# Mutating an antibody Fv against a Nocardia uniformis Clp R domain protein

The starting design is an antibody Fv modelled against a mostly helical surface of a Clp R domain-containing protein from Nocardia uniformis. All structures here are predicted, and each reported effect comes from a computed assessment of the interface, not from an experiment.

Target sequence, possibly one domain of the protein: MTTVPPAANDATSEPRRDVCSPELLRLLDDALAVADSGGAEQVGIEHIVLAMLLHTRNIPIPALLDIGLDPTIAFARLAEFARREMETRCLTT

Starting design: VH: EVQLVESGGGLVQPGGSLRLSCAASGFTLSKYYMSWVRQAPGKGLEWVANIYRYFSFKYYLDSLKGRFTISRDNAKNSLYLQMNSLRAEDTAVYYCARDPPLLFDEDNPWGQGTLVTVSS VL: DIQMTQSPSSLSASVGDRVTITCRASQGYNTNFAWYQQKPGKAPKLLLYATSIRQSGVPSRFSGSGSGTDFTLTISSLQPEDFATYYCQQTDYESETFGQGTKVEIK

In silico complex, binder last:
Amino acid sequence: MTTVPPAANDATSEPRRDVCSPELLRLLDDALAVADSGGAEQVGIEHIVLAMLLHTRNIPIPALLDIGLDPTIAFARLAEFARREMETRCLTT
Amino acid sequence: EVQLVESGGGLVQPGGSLRLSCAASGFTLSKYYMSWVRQAPGKGLEWVANIYRYFSFKYYLDSLKGRFTISRDNAKNSLYLQMNSLRAEDTAVYYCARDPPLLFDEDNPWGQGTLVTVSS
Amino acid sequence: DIQMTQSPSSLSASVGDRVTITCRASQGYNTNFAWYQQKPGKAPKLLLYATSIRQSGVPSRFSGSGSGTDFTLTISSLQPEDFATYYCQQTDYESETFGQGTKVEIK
Repeated sequence: MTTVPPAANDATSEPRRDVCSPELLRLLDDALAVADSGGAEQVGIEHIVLAMLLHTRNIPIPALLDIGLDPTIAFARLAEFARREMETRCLTT
Repeated sequence: EVQLVESGGGLVQPGGSLRLSCAASGFTLSKYYMSWVRQAPGKGLEWVANIYRYFSFKYYLDSLKGRFTISRDNAKNSLYLQMNSLRAEDTAVYYCARDPPLLFDEDNPWGQGTLVTVSS
Repeated sequence: DIQMTQSPSSLSASVGDRVTITCRASQGYNTNFAWYQQKPGKAPKLLLYATSIRQSGVPSRFSGSGSGTDFTLTISSLQPEDFATYYCQQTDYESETFGQGTKVEIK
């Protein structure tokens, strides 16, 4: 039996609101969007990391800055890497 | 061609209701984070509401909660804004728009806007 | 809701000038800022997203930067077609507020 991915807004595939914070729900929705937009076949940790860097309000930003990790710089670097990976896939496929 | 077309604006009395529609073409609306944005005559942009792309969560400008409802009909590829208990300060052009892209989204379509006038 | 305070409210400049517009968020540390251009009678046009990424077709004279609560749009050499009103937008999980706008006028 061939499987078809569920529709993007199928309610039966949604995370539970009673156990997930609104911040996590947005993060998961953004990670799915990043993966889909980049042509990934699966959502991976790299998509979660990119999504986290888009929404830094609930991350311990002072602690990250203390160790020299600026989320704005990190996002720019990871986004550039992701664009180069997408361009490479287009050239080789 | 990627396009958004709003409709349903008009003149309404205070306390009245109005339902705005936004028809999307050239893309699947439910794959994108969508917003309603309004602009009162001679004023700046004001975000009204959004709806998530993969989940059906919705958020509103605090002052509009309880009066306005965003919704989506995937079969019709359309976005809606139900506006109740309308007030004079709700007079504006209402735009339907895709949110700014994250990383790989290329387009940011906006509709032409539909005017809502709330007047006695 | 996050308040976005845009500065200045208006400015006058000549073709070729360097123009700087700032936005300050009332709270939070957010890397997902957008900048729009709007001309009278038209819908806004996205210039920049994710603080510094130019939308396709936007000239390289437009650049964005920022961190913390302070964000900047720079036009390195103003052109005649750049006279317009500019808006910043914060996007977050619960709200996507705009600044009040900056009108750029010809001197």

Numbering is sequential along each chain, and antibody residues are marked heavy or light. In CDR-H2, heavy Y52, R53, Y54 and F55 gather around target D29. In CDR-H3, heavy L102 and L103 make mostly nonpolar contacts, while heavy F104 lies against target V34, S37, G38, A82, R83 and M86. Light Y29 reaches target T56, I61 and P71, and light Y93 meets target P22, E23, R26 and R57. This design is the first parent sequence, the one from which variants are made and against which they are compared.

1. Heavy F104->E is predicted to be deleterious. The phenylalanine covers a largely uncharged patch that includes target V34, A82 and M86, whereas the glutamate variant cannot be placed reliably. The cost of burying a carboxylate is a plausible cause, even with target R83 nearby.

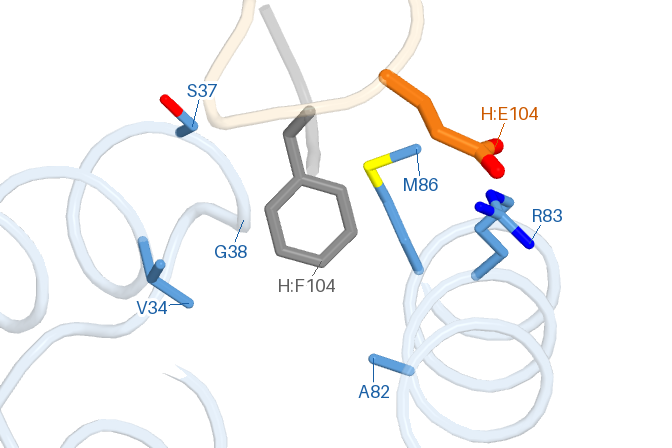
Heavy F104->E laid onto the parent pose near target V34, A82, R83 and M86, with the old side chain gray, the new one orange and target residues blue. Only one of the repeated predictions is pictured each time, with dashes for its possible hydrogen bonds; the description keeps to bonds found in a majority of the models.

2. With heavy L102->V, predicted affinity is essentially unchanged. Leucine touches target D30, V34 and L54, and the shorter valine reaches only the last of these. Heavy R53 gains a salt bridge to target D30, which may offset the lost packing. The parent sequence keeps leucine.

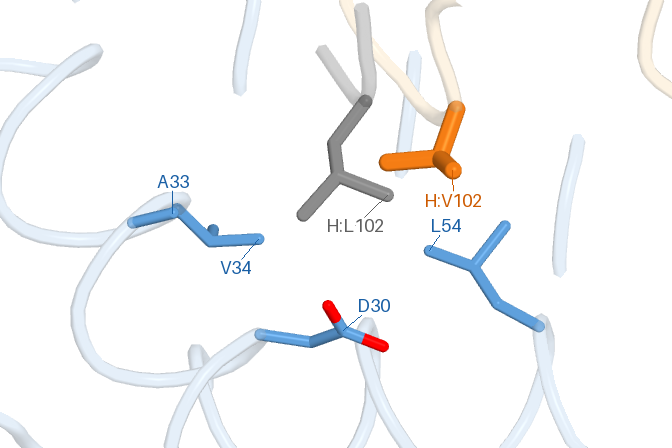
Heavy L102->V beside target D30, A33, V34 and L54.

3. Heavy R53->Y/L103->Y ranks far worse. In the parent sequence, the backbone of heavy R53 hydrogen-bonds to target D29 and heavy L103 rests on target A79; the variant has no dependable pose. Removing a positive charge near acidic residues or crowding CDR-H3 could be responsible, but the two effects cannot be separated.

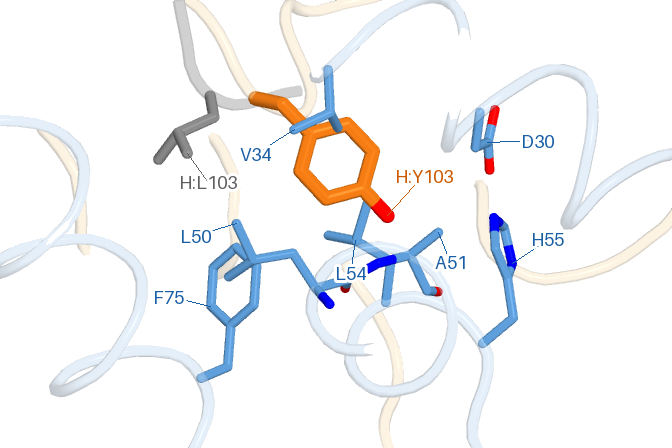
Heavy L103->Y laid onto the parent pose among target V34, L50, L54 and F75.

4. Heavy L102->I/F104->M is predicted to be neutral. Isoleucine retains only target L54, methionine holds none of the ring's contacts steadily, and hydrogen bonds to target R26 disappear elsewhere. The contacts do not explain why these losses cost so little. Neither mutation is kept.

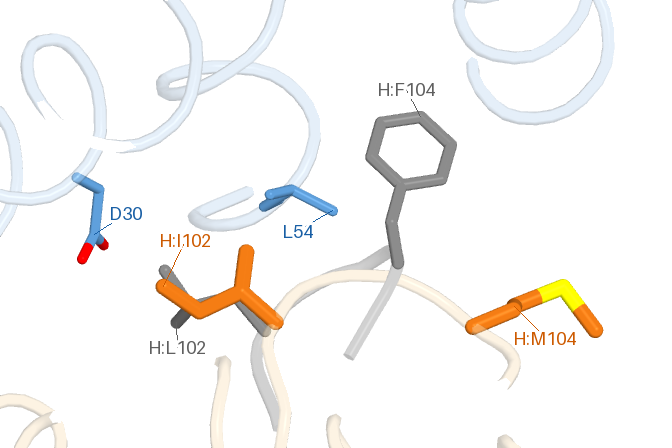
Heavy L102->I/F104->M near target D30 and L54, with the old binder laid onto the new pose.

5. Heavy S30->I/Y59->W ranks about the same as the parent sequence. Heavy position 30 has no lasting target contact with either side chain. At heavy 59, tryptophan lies against target P22, which tyrosine only grazes, while neighbouring CDR-H2 residues gain some contacts and lose others. The pair is not carried forward.

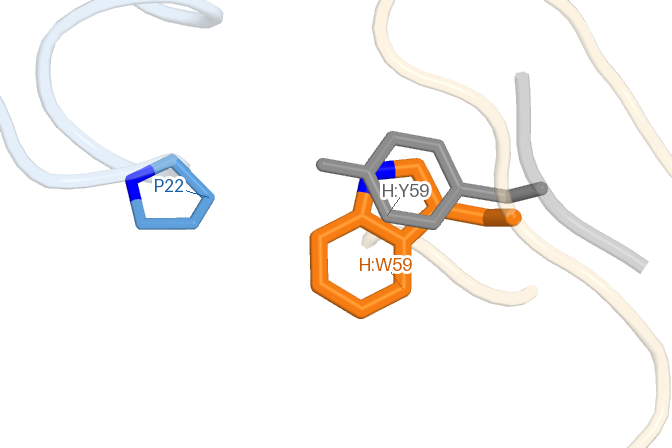
Heavy Y59->W next to target P22.

6. On mutating heavy Y54->H, the modelled interface improves. Tyrosine lies along target D29, L32 and A33 and hydrogen-bonds to target D36. Histidine keeps the contact with target L32 and the backbone bond to target D29, but hydrogen-bonds to E14 in a target loop. Heavy R53 now forms a salt bridge with target D36, so the smaller ring may give its neighbour room. This variant becomes the parent sequence.

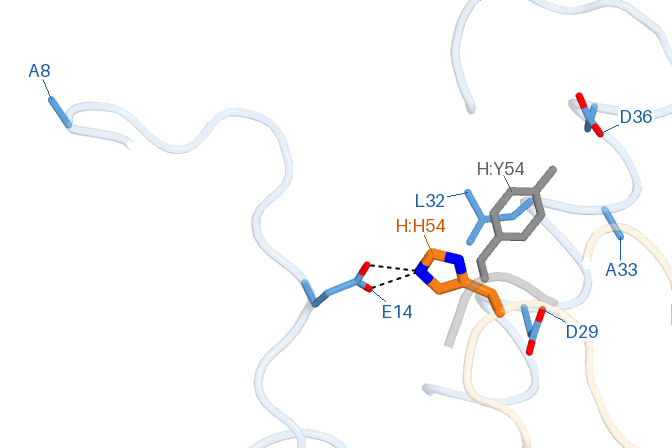
Heavy Y54->H among target E14, D29, L32, A33 and D36.

7. For heavy F104->P, the predicted effect is negative. The ring's packing from target V34 across to M86 is lost, proline finds no stable partner, and the pose shifts. Since methionine also gives up those contacts in the neutral variant 4, proline's restriction of the loop backbone may be the additional problem.

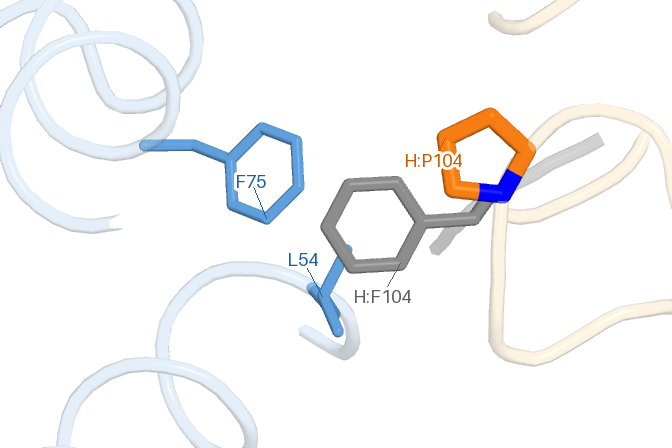
Heavy F104->P with target L54 and F75, the old binder laid onto the new pose.

8. Heavy H54->K/F104->Y increases predicted affinity. Lysine drops the hydrogen bond to target E14 but preserves the contacts with target D29 and L32. Tyrosine covers nearly the same patch as phenylalanine, apart from target V34, and its hydroxyl may suit the partly polar surroundings. Light Y49 also gains a hydrogen bond to target R83. Neither mutation can be credited alone, and both enter the parent sequence.

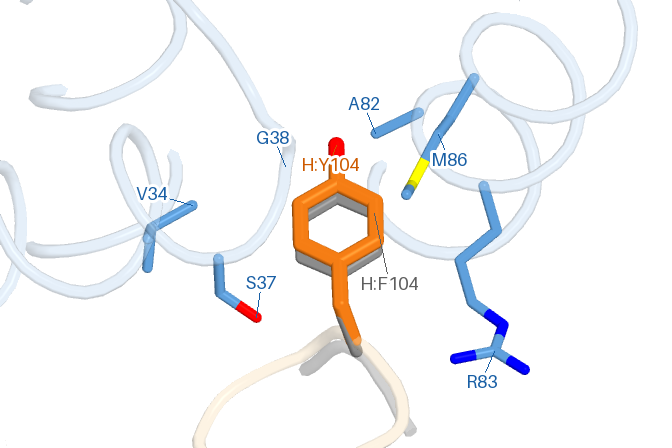
Heavy F104->Y against target V34, S37, G38, A82, R83 and M86.

9. With heavy Y59->F/L103->A, the modelled interface deteriorates. Heavy Y59 by now hydrogen-bonds to target R26, and phenylalanine retains the packing but lacks the hydroxyl. Heavy L103 contacts target A79 and R83, whereas alanine only skims the surface. Heavy D105, light Y49 and light I53 also lose their hold on target R83. Either mutation could account for the decline.

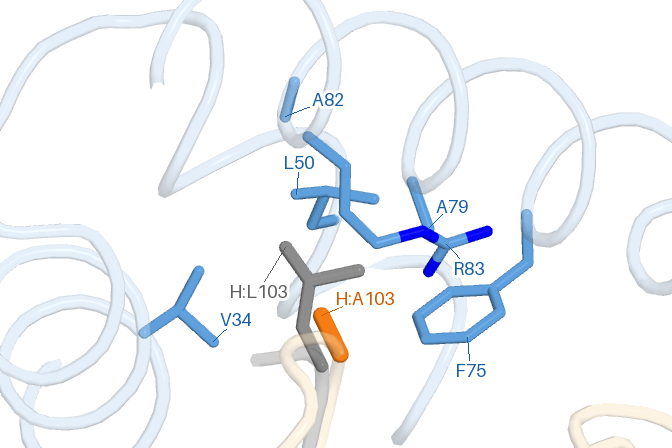
Heavy L103->A facing target V34, L50, F75, A79 and R83.

10. Heavy L103->W/light N30->I ranks worse. Tryptophan reaches more of the target than leucine does, adding V34, S37, G38, F75 and A82, and the backbone of light I30 bonds to target T72, which asparagine only brushes. However, heavy Y104 loses target G38 and A82. The large ring may be competing with its neighbour for the same surface, although the light mutation could also contribute.

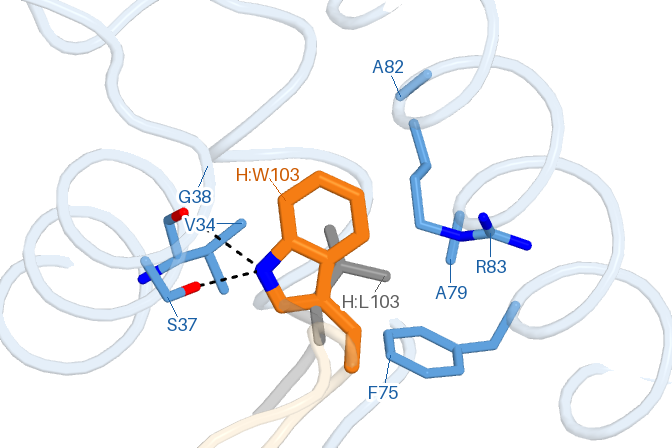
Heavy L103->W among target V34, S37, G38, F75, A79, A82 and R83.

11. Heavy Y59->W, this time alone, decreases predicted affinity. Tyrosine hydrogen-bonds to target R26 and lies against it, while tryptophan makes no lasting contact. Heavy F57 and light E94 also lose that arginine. The same mutation is tolerated in variant 5, probably because the tyrosine has little role in that earlier interface. A mutation's effect can therefore depend on its background.

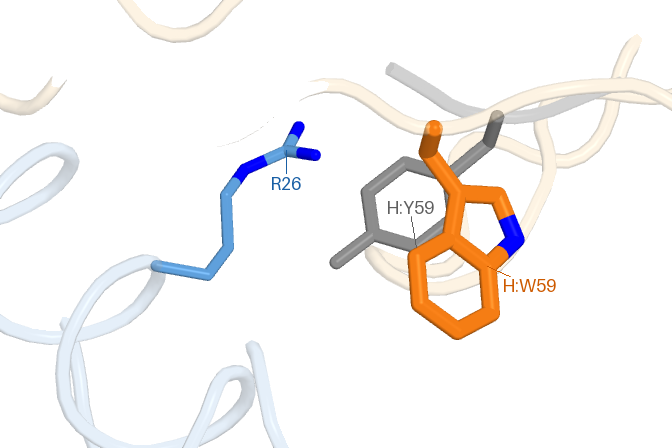
Heavy Y59->W beside target R26.

12. Heavy Y33->K/L103->V is predicted to be beneficial. Lysine replaces the tyrosine's hydrogen bonds to target D29 and D30 with a salt bridge to the latter, and heavy R53 moves from target D36 to pair with both acids. Valine keeps the backbone bond to target R83 and settles against target V34, L50, F75 and A79. Better charge matching and a closer hydrophobic fit are both plausible contributors. The two mutations pass together into the parent sequence.

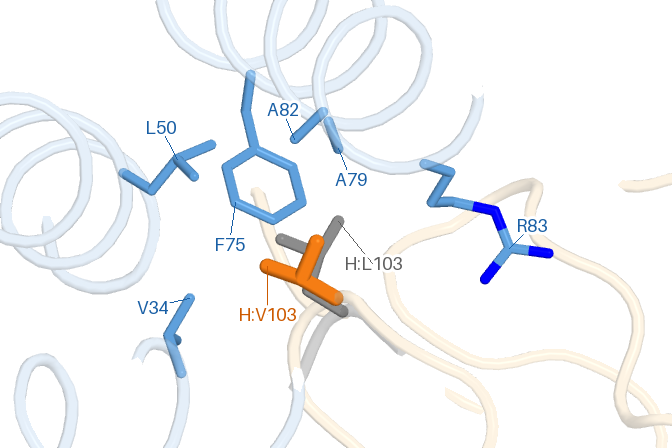
Heavy L103->V facing target V34, L50, F75, A79 and R83.

13. Heavy K31->R has little predicted effect. Lysine has no steady partner, whereas arginine forms a salt bridge with target D36. An ion pair at the edge of an interface may barely repay the cost of displacing water. The parent sequence retains lysine.

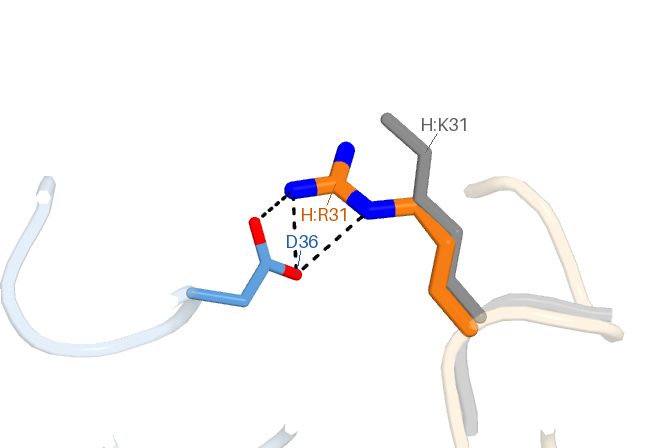
Heavy K31->R next to target D36.

14. For heavy V103->I/Y104->F, the predicted effect is negative. Isoleucine has the same partners as valine, and phenylalanine adds target V34 to those of tyrosine, so the local contacts offer no explanation. Farther away, light N30 loses its bond to target T72, and light T31 loses target L53 and P71. Conservative changes in CDR-H3 may thus alter how the light chain sits.

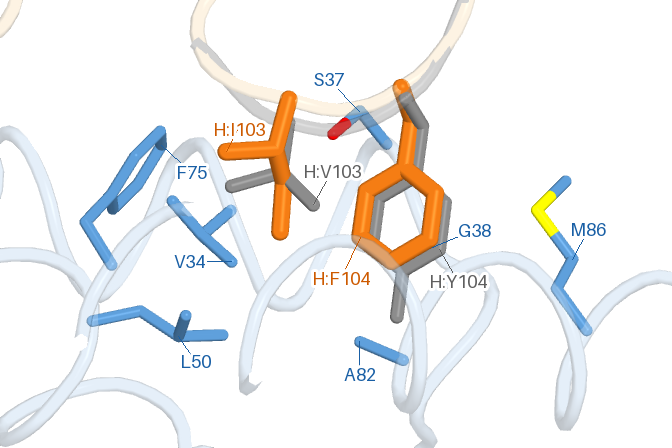
Heavy V103->I/Y104->F among target V34, S37, L50, F75, A82 and M86.

15. Heavy F57->Y/light D92->W ranks level with the parent sequence. Either ring at heavy 57 covers target P22, L25 and R26. Light D92 scarcely reaches the target at this stage, while tryptophan engages target T56 and R57. That gain may be cancelled as light Y93 loses its bond to target T56 and heavy K33 its salt bridge. Neither mutation is adopted.

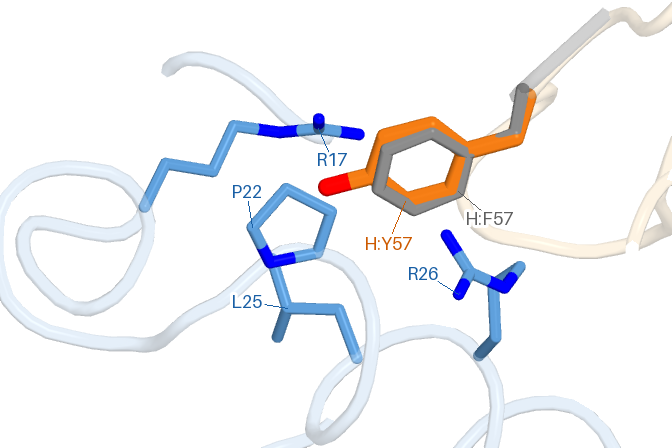
Heavy F57->Y near target R17, P22, L25 and R26.

16. Light T51->Y is predicted to be neutral. Threonine only grazes target T72, whereas tyrosine rests on it and hydrogen-bonds to its backbone. Meanwhile, light Y29 loses bonds to target T56 and D70, and heavy K33 loses its salt bridge to target D30. The exchange appears roughly even, and the parent sequence stands.

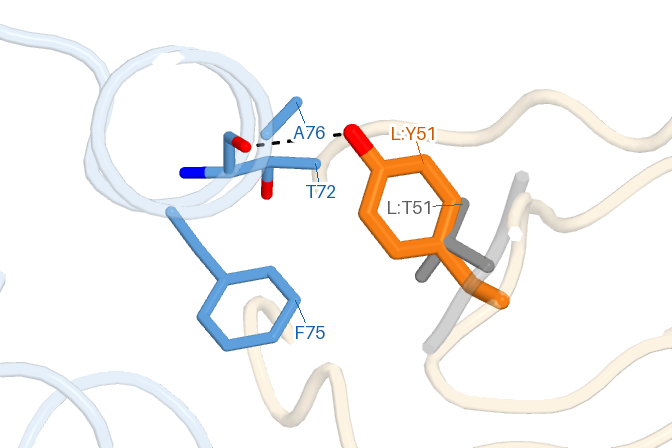
Light T51->Y beside target T72, F75 and A76.

The best design overall is variant 12, which differs from the start by heavy Y33->K/Y54->K/L103->V/F104->Y and keeps the original light chain. It ranks far better than the starting design, and its interface is predicted with moderate confidence.

Final design: VH: EVQLVESGGGLVQPGGSLRLSCAASGFTLSKYKMSWVRQAPGKGLEWVANIYRKFSFKYYLDSLKGRFTISRDNAKNSLYLQMNSLRAEDTAVYYCARDPPLVYDEDNPWGQGTLVTVSS VL: DIQMTQSPSSLSASVGDRVTITCRASQGYNTNFAWYQQKPGKAPKLLLYATSIRQSGVPSRFSGSGSGTDFTLTISSLQPEDFATYYCQQTDYESETFGQGTKVEIK

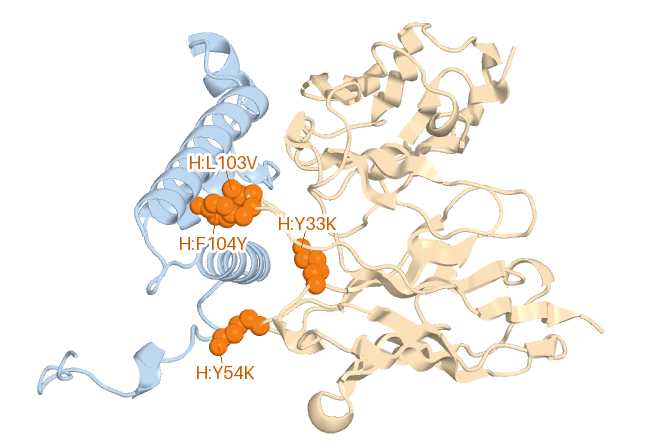
The whole final complex, with the target pale blue, the binder pale orange and the side chains that differ from the start as orange spheres.

Against this target, the predictions favor positive side chains at heavy 33 and 53, facing target D29 and D30. Aromatic residues at heavy 52, 55 and 57 cover the adjoining helix surface, and heavy 59 is best left as tyrosine once it bonds to target R26. At heavy 54, histidine ranks above tyrosine, the only gain isolated to a single mutation, and lysine succeeds it as part of a pair.

In CDR-H3, the favored combination is a compact valine at heavy 103, against target V34, L50, F75 and A79, and tyrosine at heavy 104, spanning target S37, G38, A82, R83 and M86. Each was gained alongside another mutation, so their separate contributions are uncertain. Acidic heavy D105 pairs with target R83, and light E94 with target R26 and R57, while light Y29, N30 and T31 supply packing and hydrogen bonds around target D70 to T72.

The predictions argue against glutamate or proline at heavy 104. Every variant with alanine, isoleucine or an aromatic residue at heavy 103 also ranks worse, though always with a second mutation present. Added contacts at heavy 31, light 51 or light 92 bring no clear predicted gain, so a new contact should be weighed against those it displaces.